Researcher: The target is a UrcA family protein from Novosphingobium sp. 17-62-19: MKFAAALTVAALHLHANAGAREQPATDAEREQAGDTYIGCQIEKARRLDDGLSDAMTIGRAIAASCRTEMENLARVLAKGEKRDRVRLLVIDRLASHAAQDASVVVLLERKRRTDPGMRQ

The starting nanobody, numbered sequentially, is: EVQLVESGGGLVQAGGSLRLSCAASGFTISDGDMYWYRQAPGKEREWVAAIASNLPIDYADSVKGRFTISRDNSKNTVYLQMNSLKPEDTAVYYCNVLYITAGYKLPEYWGQGTQVTVSS

Co-folded model of the target and the binder:
Amino acid sequence: MKFAAALTVAALHLHANAGAREQPATDAEREQAGDTYIGCQIEKARRLDDGLSDAMTIGRAIAASCRTEMENLARVLAKGEKRDRVRLLVIDRLASHAAQDASVVVLLERKRRTDPGMRQ
Amino acid sequence: EVQLVESGGGLVQAGGSLRLSCAASGFTISDGDMYWYRQAPGKEREWVAAIASNLPIDYADSVKGRFTISRDNSKNTVYLQMNSLKPEDTAVYYCNVLYITAGYKLPEYWGQGTQVTVSS
Repeated sequence: MKFAAALTVAALHLHANAGAREQPATDAEREQAGDTYIGCQIEKARRLDDGLSDAMTIGRAIAASCRTEMENLARVLAKGEKRDRVRLLVIDRLASHAAQDASVVVLLERKRRTDPGMRQ
Repeated sequence: EVQLVESGGGLVQAGGSLRLSCAASGFTISDGDMYWYRQAPGKEREWVAAIASNLPIDYADSVKGRFTISRDNSKNTVYLQMNSLKPEDTAVYYCNVLYITAGYKLPEYWGQGTQVTVSS
């Protein structure tokens, strides 16, 4: 809950005129923002996984480290939406799942490192 | 596939009560923003109420104090308790959901509706 309040304040600082007259984001814009966020998670999983901490602990660190990329994805997904409630929904859903989604990335990266076929 | 099935509509005298149910399948209702809408004959569909995890419950001014939206996550079902019904509440009531997919899309789904008729 406390993370949602902080994200709500940040989301309210979006540029007013951009959202009022702009069309919804294109599929390419959504894909690019999503790829940037996933790329951050992968990079941080590779840099932050110490081999000693559990995946959720690393996932929480990744979520904190990729907050800017997550917030940009939220902005892109909500672009052009007239209903303020939808903007809050997008931010809340991304923030609520961020650590768990990142922990899955940690586990996948661990498997990639230990799979002989993937390393070869 | 996402499906929403409304039930509980019927004929009731003014001042009476009805409880509508919206049974959801194909997604977990706590992940979405769930809505009730209604459409009277010859009128545009209008929003009635909304519920989502971590967001405020919200109502149209015309139903505040008389209608209560709620949910039961264990049954994957959203409810609309309608009290102090007026002839003006006569409409087809629709359940609607908006949520974020894993592919970062915002699909919206509608039920087929349930008829509510309030006689004087």

All structures and outcomes here are computed predictions, untested by experiment.

The first round is S53P+L98V. Binder Ser53 grazes target Asp92 and Arg93, while Leu98 rests against target Val86. What happens?

Modeller: Predicted affinity rises, and both mutations are kept. Pro53 and Val98 retain those contacts. Binder Leu106 now meets target Val86, and binder Asp31 trades its backbone hydrogen bond with target Arg93 for a salt bridge. Proline may stiffen CDR2 and valine may fit more snugly, but their effects cannot be separated.

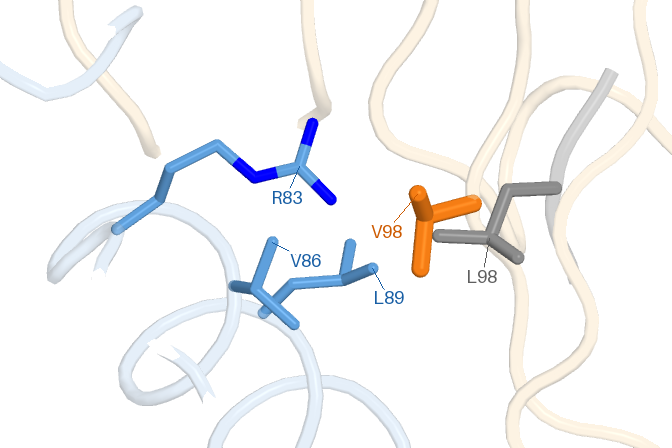
L98V is shown with the old side chain gray, the new one orange, and target Arg83, Val86 and Leu89 blue. Throughout, dashed lines are the polar contacts of just the one model drawn; the description keeps to bonds found in a majority of the models.

Researcher: What about I100V+G103S in CDR3? Ile100 lies against target Leu77, Arg93 and Leu94; Gly103 has no consistent partner.

Modeller: This is a better predicted binder and becomes the running best. Val100 sits against target Val90 and Arg93, and Ser103 brushes target Arg30. The smaller valine may suit this helical surface, though either mutation could be responsible.

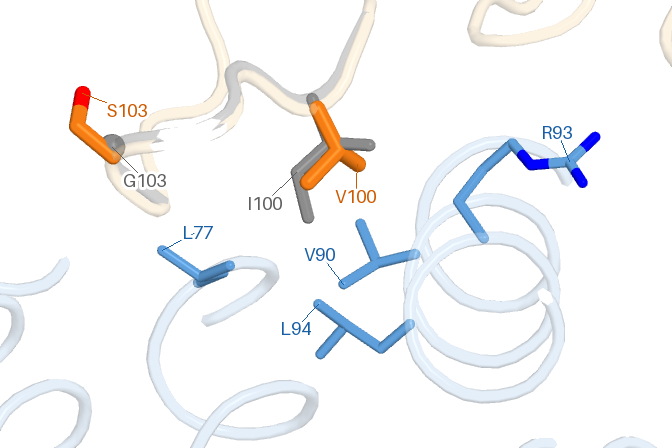
I100V+G103S is shown with target Leu77, Val90, Arg93 and Leu94.

Researcher: And Y99L+E108A? Tyr99 skims target Leu89, and Glu108 forms a salt bridge with target Arg83.

Modeller: Predicted binding is greatly reduced, and the binder cannot be placed reliably. Alanine cannot pair with arginine, which may matter, but so may losing the tyrosine.

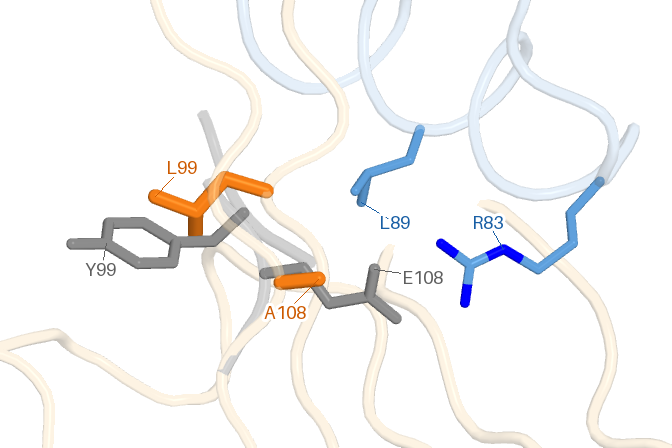
Y99L+E108A is overlaid on the earlier pose, beside target Arg83 and Leu89.

Researcher: In P53Y+Y104T, Pro53 starts in light contact with target Asp92 and Arg93, and Tyr104 nestles among target Tyr37, Ile38, Leu73, Leu77 and Leu94. What follows?

Modeller: Predicted affinity falls sharply. Tyr53 stays peripheral, and Thr104 only grazes the three target leucines. Threonine is probably too small to cover this hydrophobic patch, although removing the proline could contribute.

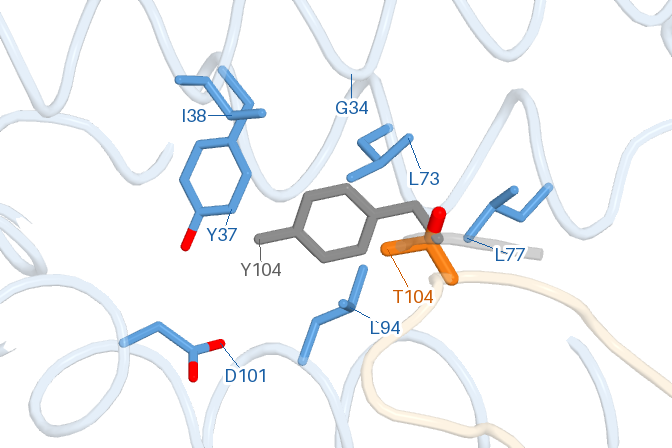
Y104T is shown among target residues including Tyr37, Ile38, Leu73, Leu77 and Leu94.

Researcher: What does L55W do alone? Leu55 leans on target Arg85 and Leu88.

Modeller: It gives a poorer predicted binder. Trp55 additionally reaches target Leu89 and Asp92, and other contacts appear, but binder Asn54 loses its hydrogen bond to target Asp92, and binder Asp31 its salt bridge. The bulky ring seems to displace polar interactions worth more than the added packing.

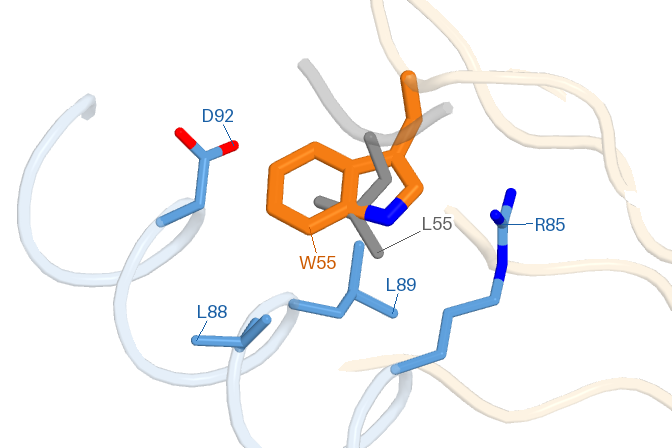
L55W appears beside target Arg85, Leu88, Leu89 and Asp92.

Researcher: L55Y+Y99L replaces that same leucine, along with the tyrosine near target Leu89. How does it fare?

Modeller: It is far less likely to bind, by the model, and has no trustworthy pose. Another aromatic at 55 may crowd the interface. Y99L is also suspect, since both variants carrying it lose their placement.

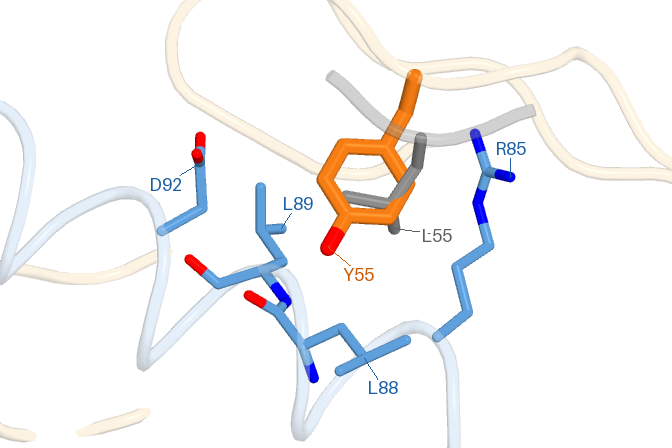
L55Y appears beside target Arg85, Leu88, Leu89 and Asp92.

Researcher: Next is N54K+S103V. Asn54 touches and hydrogen-bonds to target Asp92; Ser103 brushes target Arg30.

Modeller: Predicted binding is much reduced, even though Lys54 forms a salt bridge with target Asp92. Val103 has no lasting contact. A flexible lysine may be a poor substitute for a short, well-placed amide, or valine may disturb CDR3.

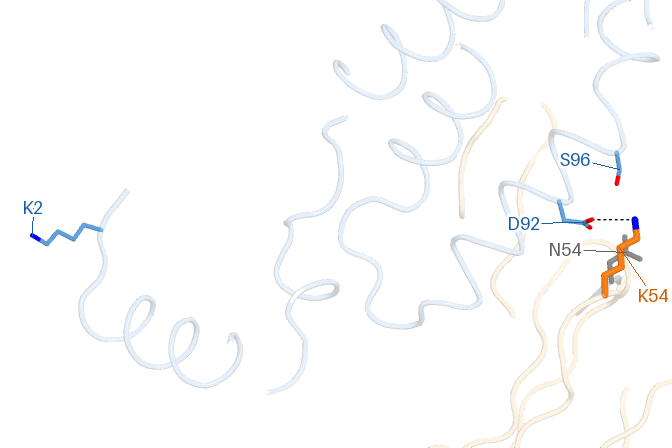
N54K is shown with target Lys2, Asp92 and Ser96.

Researcher: And A50E+N54Y, where Ala50 sits against target Arg85 and Asn54 bonds to target Asp92?

Modeller: The result is a much poorer predicted binder, with no dependable pose to inspect. Glutamate could in principle pair with arginine, but both mutations add bulk where room may be limited.

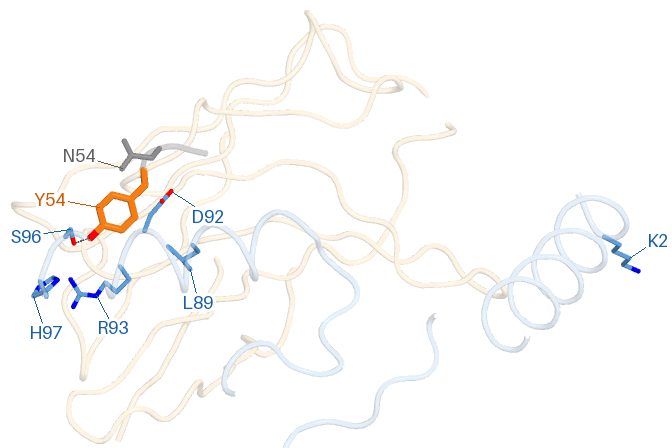
N54Y is drawn with target residues including Leu89, Asp92 and Arg93.

Researcher: N54S+L106F changes that asparagine too, plus Leu106, which contacts target Val86 and Val90. What is the effect?

Modeller: Predicted affinity falls steeply, and the binder's position is uncertain. Serine may not reach target Asp92, or phenylalanine may be too large for the surface formed by the valines.

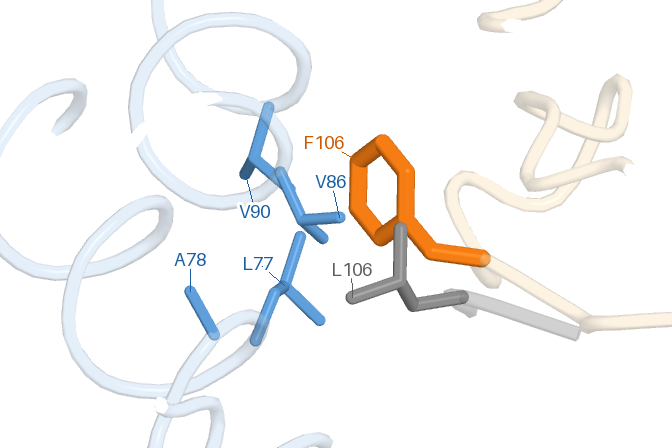
L106F is shown with target Leu77, Ala78, Val86 and Val90.

Researcher: What about A50G+I51N? Ala50 rests on target Arg85, which Ile51 only skims.

Modeller: By the model, it is much less likely to bind. Both new residues merely graze that arginine, though binder Val98 gains contact with target Leu89. Losing a methyl group and making a hydrophobic residue polar may loosen the base of CDR2.

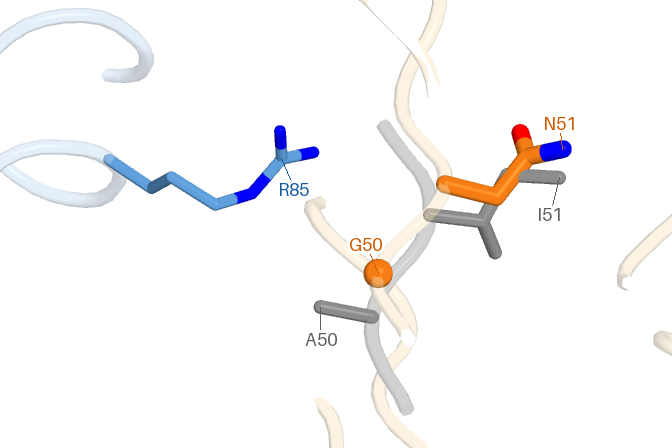
A50G+I51N appears beside target Arg85.

Researcher: Then I51L+A52M? Both original residues lightly touch target Arg85, and Ala52 also brushes target Leu89.

Modeller: Predicted binding is strongly reduced. Leu51 loses contact, Met52 presses against target Leu89, and the pose shifts. New contacts form, but binder Asp31 and Asp33 lose their salt bridges to target Arg93 and Arg85, respectively. The longer methionine may push the binder out of register.

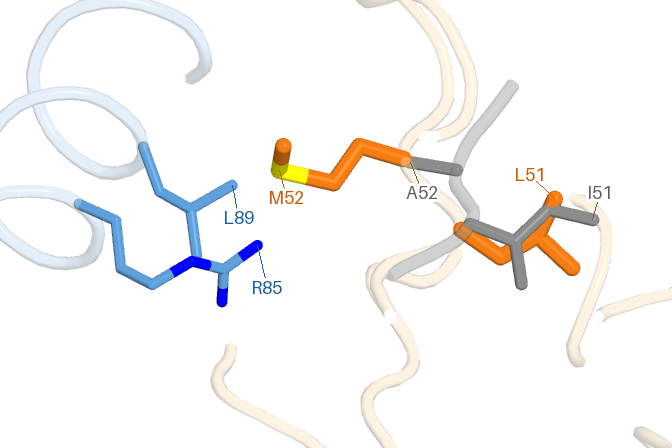
I51L+A52M is shown with target Arg85 and Leu89, the old binder overlaid on the new pose.

Researcher: D58E lengthens Asp58, which scarcely reaches target Arg85. Does it matter?

Modeller: Predicted binding is essentially unchanged, so Asp58 stays. Glu58 lies against that arginine and forms a salt bridge, perhaps offset by the cost of desolvating and ordering a longer side chain.

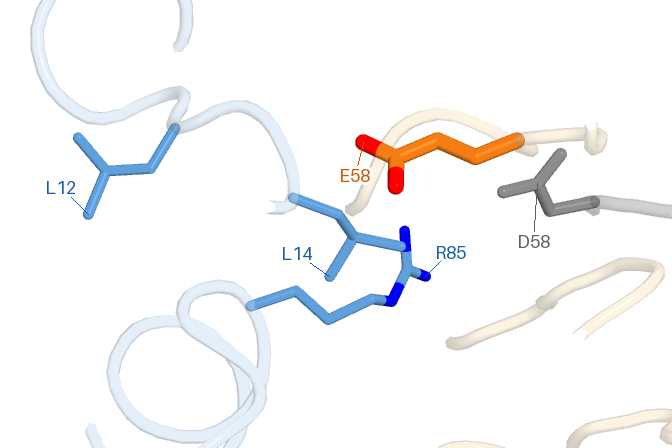
D58E is drawn with target Leu12, Leu14 and Arg85.

Researcher: And S30G in CDR1? Ser30 has a backbone hydrogen bond with target Arg93.

Modeller: Predicted affinity holds about level, and the mutation is not kept. Gly30 only brushes the arginine, suggesting that this bond contributes little.

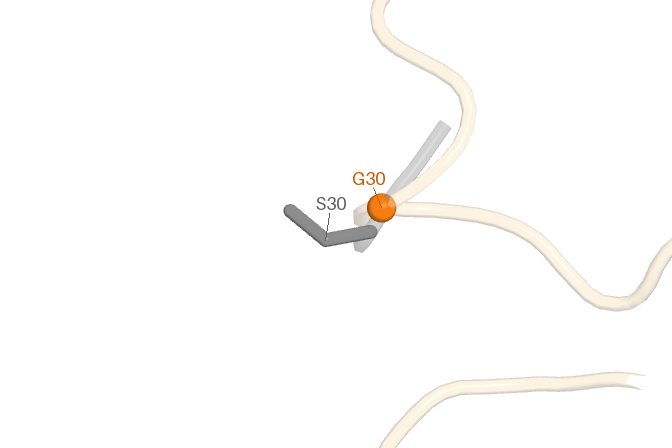
S30G is shown with no target residue close enough to draw.

Researcher: V98L+E108D changes Val98, against target Val86, and Glu108, paired with target Arg83. What happens?

Modeller: There is a large fall in predicted affinity. Leu98 still meets target Val86, but binder Leu106 no longer does, and Asp108 makes no salt bridge. Aspartate may be too short, and leucine at 98 may crowd Leu106, consistent with the first round.

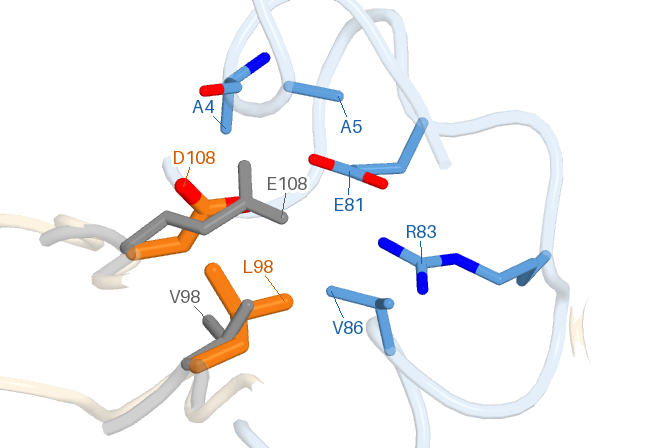
V98L+E108D is shown near target Glu81, Arg83 and Val86, the old binder overlaid on the new pose.

Researcher: What of D31E, given Asp31's salt bridge with target Arg93?

Modeller: Predicted binding is about the same, so the second round's design remains the running best. Glu31 keeps the bridge, lies along the arginine and hydrogen-bonds to target His97, while binder Val100 loses its packing with target Arg93. These changes may cancel.

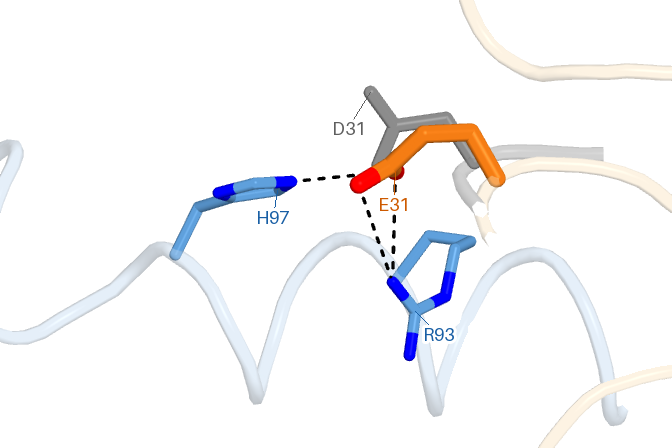
D31E appears beside target Arg93 and His97.

Researcher: And P107A? Pro107, in CDR3, has no consistent contact with the target.

Modeller: Predicted binding is improved, and the mutation is kept. Ala107 has no steady partner either, but binder Tyr104 gains a hydrogen bond to target Asp101. Packing is lost between binder Tyr104, Asp33 and Val100 and target Leu77, Arg85 and Arg93, respectively. Removing proline may let the loop settle differently, though the contacts alone do not explain the gain.

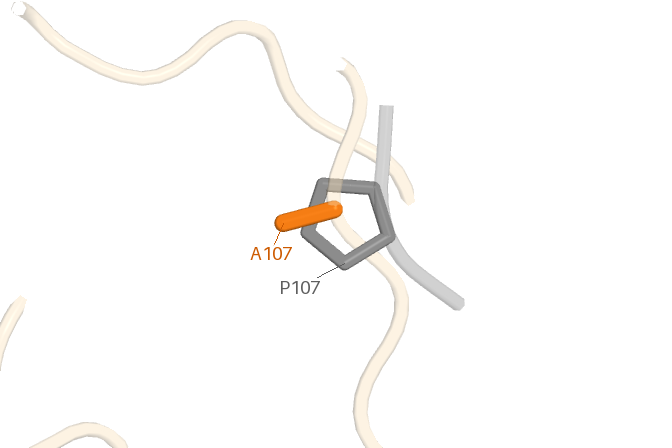
P107A is shown with no target residue close enough to draw.

Researcher: Which design is best overall?

Modeller: The one carrying S53P+L98V+I100V+G103S+P107A, a far better predicted binder than the start, with a confidently modelled interface: EVQLVESGGGLVQAGGSLRLSCAASGFTISDGDMYWYRQAPGKEREWVAAIAPNLPIDYADSVKGRFTISRDNSKNTVYLQMNSLKPEDTAVYYCNVVYVTASYKLAEYWGQGTQVTVSS

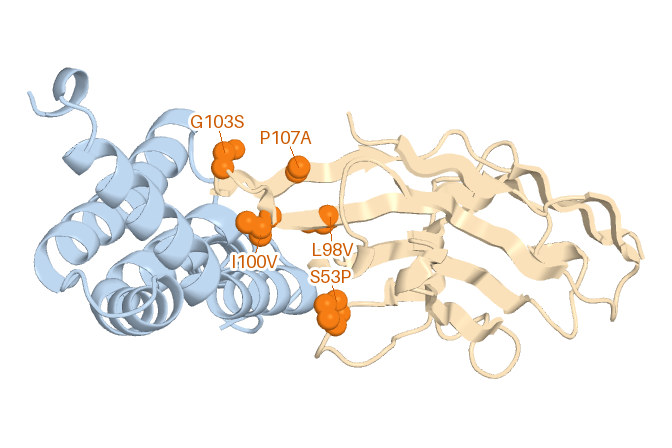
The final complex shows the target in pale blue and the binder in pale orange, with side chains that differ from the start as orange spheres.

Researcher: What does this target want from a binder?

Modeller: The predictions favor a hydrophobic CDR3 against the target's helices. Binder Tyr104 supplies a large ring for target Tyr37, Ile38, Leu73 and Leu94, plus a hydrogen bond to target Asp101. Modest aliphatic side chains, binder Val98, Val100 and Leu106, cover target Val86 and Val90, and alanine is preferred to proline at 107.

Around these, they favor acidic binder residues at 31 and 33 for target Arg93 and Arg85, asparagine at 54 for target Asp92, and leucine at 55 against target Arg85 and Leu88. Binder Glu108 seems worth keeping, although in the final model target Arg83 hydrogen-bonds to the binder's framework Tyr37 instead.

They argue against bulk at binder position 55 and, less certainly because the mutations come in pairs, against shrinking Tyr104, enlarging Ala52 or Leu106, or replacing Ala50, Ile51, Asn54 or Tyr99. An added salt bridge or extra packing does not by itself raise predicted affinity; the gains here come from small changes that preserve the main contacts.